The surface this binder covers is a patch of helix, strand and loop on a PASTA domain of PknB, a serine/threonine-protein kinase from Mycobacterium tuberculosis. It mixes charged and polar side chains with valines, a proline and a tyrosine.

Target sequence: GPATKDIPDVAGQTVDVAQKNLNVYGFTKFSQASVDSPRPAGEVTGTNPPAGTTVPVDSVIELQVSK

The starting design is a helical minibinder of 94 residues: DDVDVLLRILDLLADALWARAAAGGGEDPEADQSLRDAVASLRSRVRQLKKHPESREDRRFVRAALREALEAARGDPEARRILRAFRRRAFRDD

Predicted structure:
């Protein structure tokens, strides 16, 4: 089966930067959700599964993006 | 510890770059944006290396992100000075 990795913390990055960093660790499948947050619009607030979760690298990582 | 100091250096640099943007930006906003992005990438990889301190792969990812940050800072002598100080601390045995 595919390799597993813990999801790095990409909070505070823009979506493009976060995806590039996640790509470095092998993650290539993403979705987005807009969330209410005090962070500036367009910044990632977190991921689902959350940072630190060990998952297969072919998992879909949801980027939670501040409205 | 040493990784916490590295993260503090990156946070100070990131804060300085955002303060410049808030004050109306510098002479080259695209280069400034590229540098902010590179610092954010480097910071994330240093945090990941903290969790896996013996990982050769994660150390390699940090080194690659640093090279990108130094290139993005080529027109910014102060940022380059800070990133070189980071490099000396992070890769003393290079």
């Amino acid at each position: 089966g595919p390799a597993t990795k813990d999801i790095p913390d990409v909070a505070g990055q823009t979506v493009d930067v976060a995806q590039k960093n996640l790509n470095v660790y092998g993650f290539t499948k993403f979705s987005q959700a807009s969330v209410d947050s005090p962070r500036p619009a367009g910044e990632v607030t977190g991921t689902n599964p959350p940072a630190g979760t060990t998952v297969p690298v072919d998992s879909v990582i949801e980027l939670q993006v501040s409205k | 510890d040493d990784v916490d100091v590295l993260l503090r250096i990156l946070d100070l640099l990131a804060d300085a770059l955002w303060a410049r943007a808030a004050a109306g930006g510098g002479e080259d906003p695209e280069a400034d944006q590229s540098l902010r992005d590179a610092v954010a990438s480097l910071r994330s990889r240093v945090r990941q290396l903290k969790k896996h301190p013996e990982s050769r792969e994660d150390r390699r990812f940090v080194r690659a992100a640093l090279r990108e940050a130094l290139e993005a800072a080529r027109g910014d002598p102060e940022a380059r000075r800070i990133l070189r100080a980071f490099r000396r601390r992070a890769f003393r045995d290079d």

All structures and binding effects described here are computed, not measured. Each mutant is built on the best design so far, called the baseline, and compared with it.

The first mutant swaps K to N at position 51, in the binder's second helix, and scoring suggests essentially unchanged binding. The lysine only grazes target D6 and G52, and the asparagine still brushes D6, so there is little to lose here. Binder Q48 drops its hydrogen bond to target D6, at no evident cost. The baseline keeps K51.

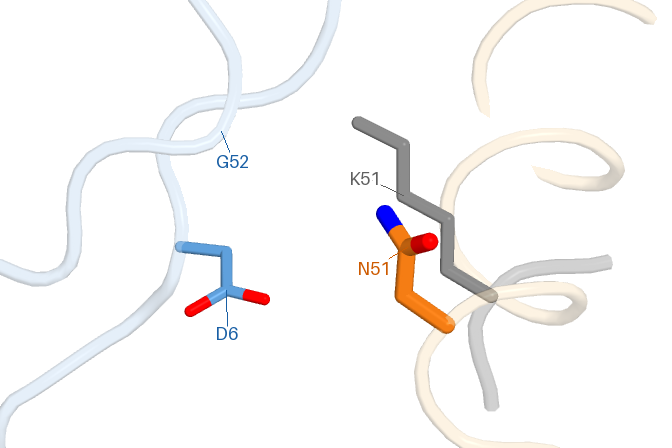
K to N at position 51, with the old side chain in gray, the new one in orange, and target D6 and G52 in blue. Dashes in these pictures mark polar contacts in a single prediction; the discussion ignores those that don't recur across predictions.

Carrying Q to G at position 48, in the same helix, the design is probably a far weaker binder than the baseline. The glutamine hydrogen-bonds to target D6 and lies against P8 and Y25, whereas the mutant cannot be placed reliably on the target. Glycine has no side chain to do either job and tends to destabilize helices, and both effects may contribute. The swap is dropped.

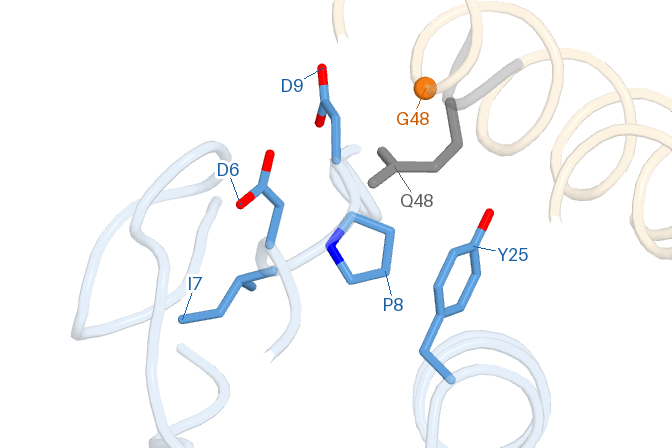
Q to G at position 48, beside target D6, P8 and Y25.

The predicted effect on affinity of S to F at position 44, also in the second helix, is detrimental. The serine hydrogen-bonds to the backbone of target D9. The phenylalanine instead spreads across target P8, D9, V10, Q13, N21 and Y25, and binder R47 takes over the backbone bond. However, binder Q48 and H52 lose their hydrogen bonds to target D6, and binder E57 loses its salt bridge to target K5. The added packing apparently fails to repay those polar losses, and S44 stays.

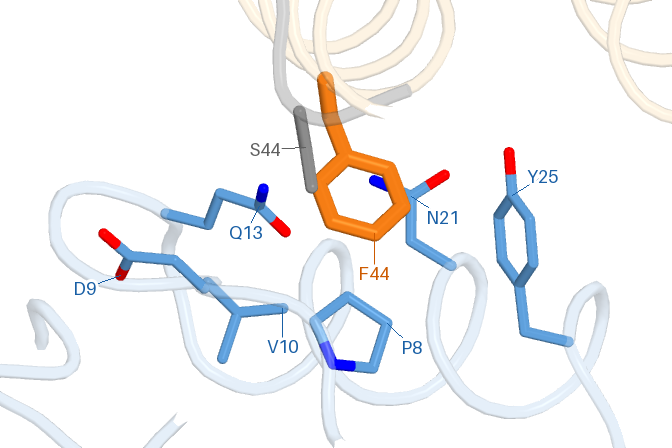
S to F at position 44, among target P8, D9, V10, Q13, N21 and Y25.

The next mutant combines S to N at position 41, S to V at 44, R to N at 45 and R to Y at 47. Placed in the baseline, these second-helix swaps shift predicted binding very unfavorably. Originally, binder S41 and R45 hydrogen-bond to target N21, while binder S44 and R47 hold target D9 by its backbone and its charge. The mutant has no trustworthy docked structure and is discarded, though no single swap can be blamed.

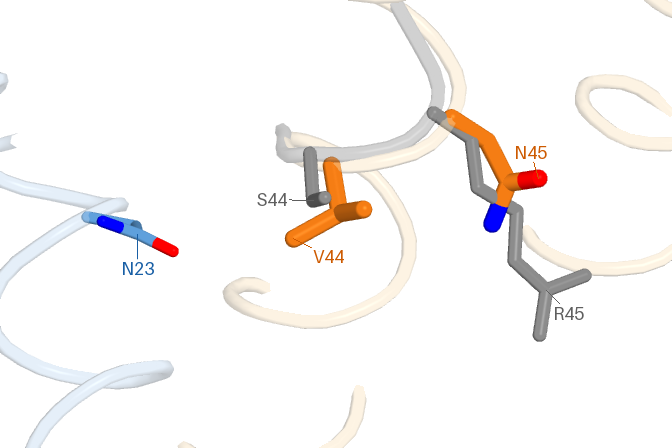
S to V at position 44 and R to N at 45, with target N23 and the old binder overlaid on the new pose.

Probably, R to L at position 45 alone leaves the binder holding the target far less tightly. Arginine suits this spot because it can hydrogen-bond to target N21 while its long chain rests on V24 and Y25. Leucine offers only hydrocarbon, so the missing polar tip or shorter reach may be responsible, but the modelled complex is too uncertain to tell. R45 remains.

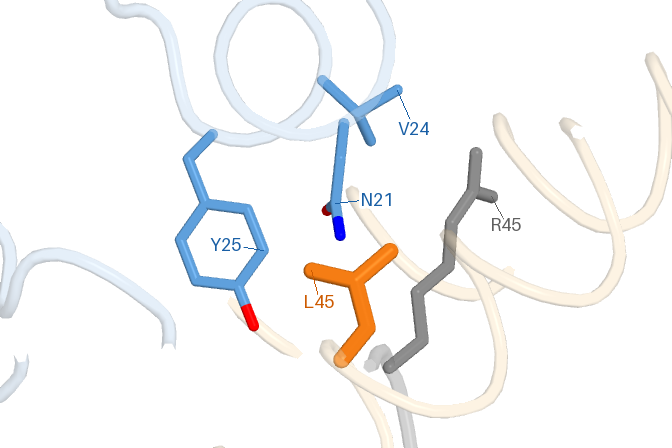
R to L at position 45, facing target N21, V24 and Y25.

Under R to N at position 45, Q to F at 48, K to S at 51 and H to R at 52, the expected affinity moves sharply downward. These swaps run along the second helix into the following loop, replacing side chains that hydrogen-bond to target N21 and D6. No dependable binding mode emerges. The result fits the earlier sensitivity of positions 45 and 48 without separating their shares, and the baseline stands.

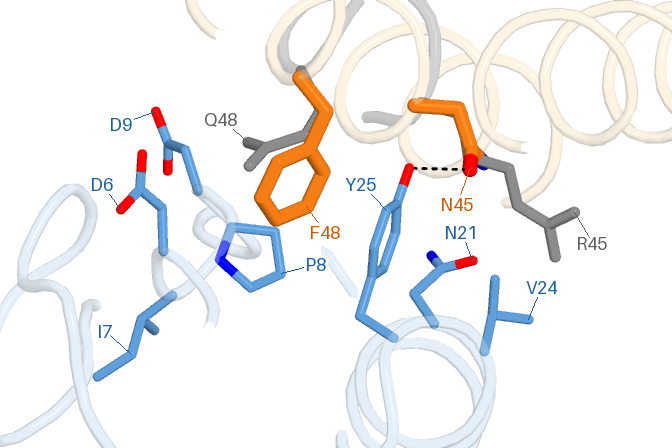
Q to F at position 48 and R to N at 45, near target D6, P8, N21, V24 and Y25.

Scoring S to E at position 41 suggests much poorer binding. The small serine hydrogen-bonds to N21 on the target's helix. Glutamate is longer, charged and normally unable to donate a hydrogen bond, so it may fit badly between the helices, although the model settles on no clear arrangement. The baseline retains S41.

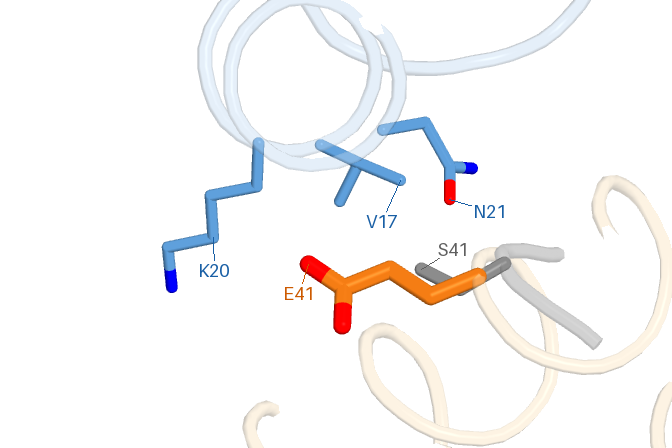
S to E at position 41, opposite target V17, K20 and N21.

With A to H at position 40, in the second helix, the design is probably a much weaker binder than the baseline. The alanine hydrogen-bonds to target Q13 through its own backbone, which histidine could do in principle. The mutant's placement is unreliable, so crowding by the larger ring is only a plausible explanation. A40 is kept.

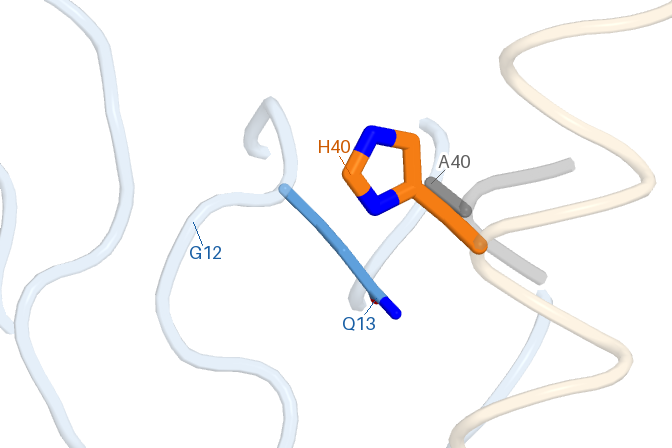
A to H at position 40, next to target G12 and Q13.

For D to Y at position 58, in the third helix, the expected effect on affinity is beneficial. The aspartate hardly reaches target Y25, whereas the tyrosine packs against it. An aromatic ring is likely a better neighbor for that target ring than a short, charged side chain that prefers water. This mutant becomes the baseline.

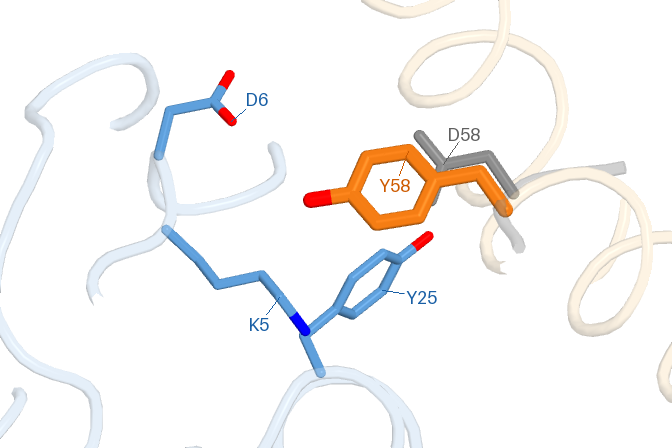
D to Y at position 58, with target K5, D6 and Y25.

I to L at position 9, when placed in the baseline, shifts predicted binding slightly in the binder's favor. This first-helix position makes no consistent contact with the target as either residue, so the interface does not explain the small gain. Binder L9 is carried forward with Y58.

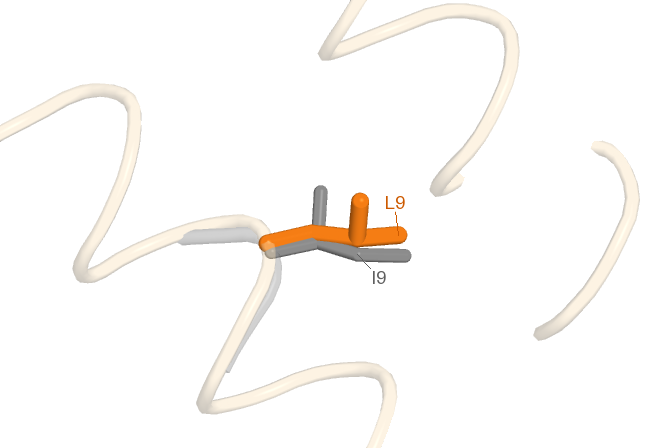
I to L at position 9, with no target residue near enough to draw.

Probably, K to Y at position 51 leaves the design binding far less tightly. Like the lysine, the tyrosine only skims target D6. Elsewhere, binder A40 and R45 regain contacts with target Q13 and Y25, respectively, that had lapsed in the baseline, and binder R47 packs against target D9. But the hydrogen bonds from binder S41 to target N21 and from binder Q48 to target D6 disappear. Since asparagine is tolerated here, the bulky ring may be nudging the helix out of alignment. The swap is rejected.

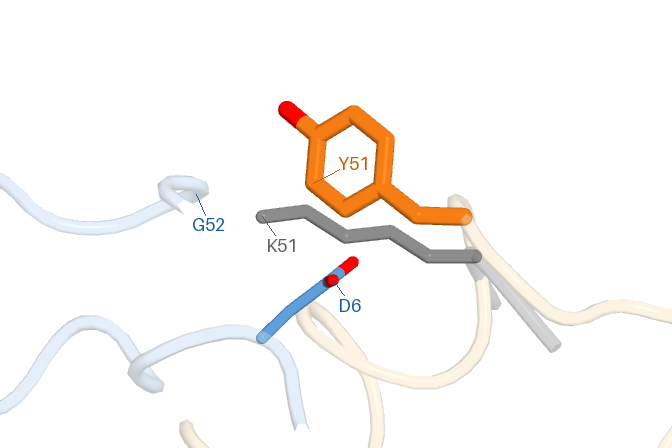
K to Y at position 51, near target D6 and G52.

Under D to I at position 37, the computed affinity falls steeply. The aspartate, in the second helix, rests against target V17. Isoleucine might seem a natural partner for valine, yet the mutant yields no convincing complex, and the contacts do not explain why. Binder D37 stays.

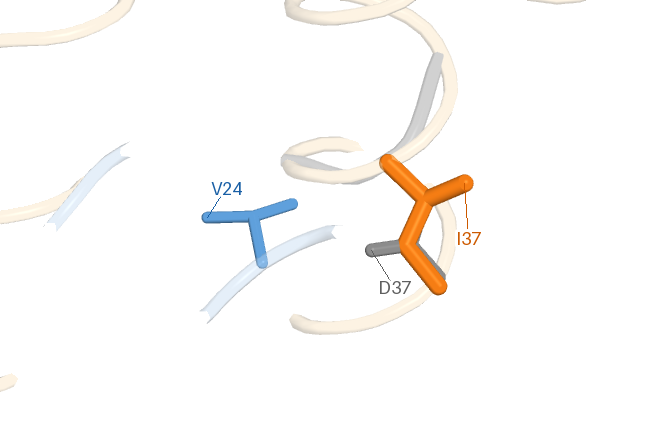
D to I at position 37, with target V24 and the old binder overlaid on the new pose.

Scoring Q to H at position 48 together with R to E at positions 67, 84 and 89 suggests better binding. In the current baseline, the glutamine hydrogen-bonds to both the backbone and side chain of target D6 and lies against P8 and Y25. Histidine, a flat ring with polar nitrogens, preserves all of this and adds packing against D6. The other swaps, in the third and fourth helices, have no lasting target contact before or after, but make the binder considerably more negative. Either the ring or the charge could be helping, and all four swaps enter the baseline.

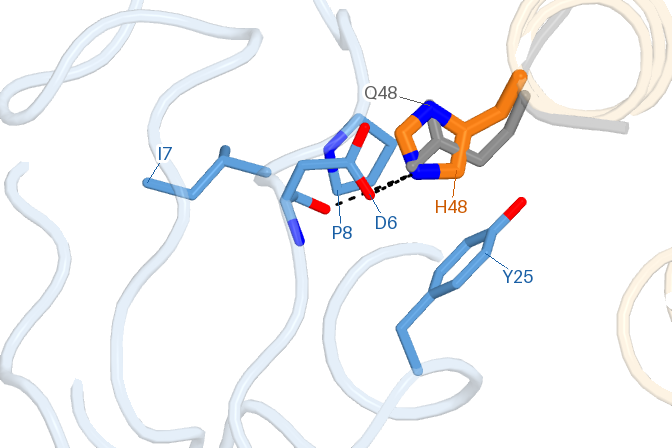
Q to H at position 48, beside target D6, I7, P8 and Y25.

Carrying S to W at position 41, H to S at 52, Y to D at 58 and F to L at 91, the design probably binds far more weakly than the baseline. The first three swaps replace partners of target N21, D6 and Y25, respectively, while loop position 91 has no regular target contact. The mutant's position on the target is uncertain. Earlier mutants make positions 41 and 58 suspects, but neither is isolated here, and none of the swaps is kept.

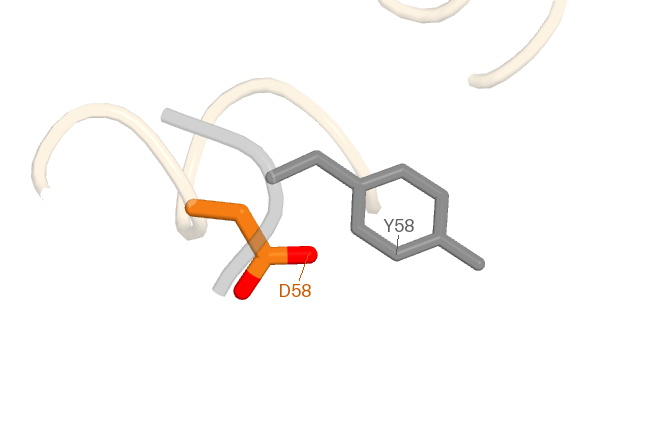
Y to D at position 58, with the old binder overlaid on the new pose and no target residue near enough to draw.

The best design overall carries L9, H48, Y58, E67, E84 and E89, and is predicted to bind far better than the start, with a confidently modelled interface.

Final sequence: DDVDVLLRLLDLLADALWARAAAGGGEDPEADQSLRDAVASLRSRVRHLKKHPESREYRRFVRAALEEALEAARGDPEARRILEAFRREAFRDD

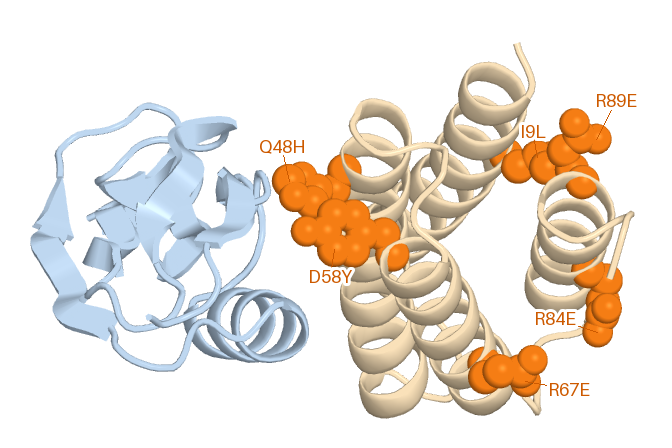
The final complex, with the target in pale blue, the binder in pale orange, and side chains that differ from the start as orange spheres.

For this target, the predictions favor a helix that lays down well-placed hydrogen bonds, with aromatic packing alongside. Small binder residues A40, S41 and S44 meet target Q13, N21 and the D9 backbone, while binder D37 rests on target V17. Position 45 favors a long side chain with a polar tip, reaching target N21 and V24. Position 48 favors histidine or glutamine, which bond to target D6 while covering P8 and Y25. Binder H52 also bonds to target D6, and binder E57 pairs with target K5, though neither is tested alone. From the third helix, aromatic Y58 and F61 cover target Y25.

The predictions argue against glycine at 48, leucine at 45, isoleucine at 37, glutamate at 41, and bulky rings at 40, 44 or 51. Extra packing appears to help when it leaves the polar contacts to target D6 and N21 in place.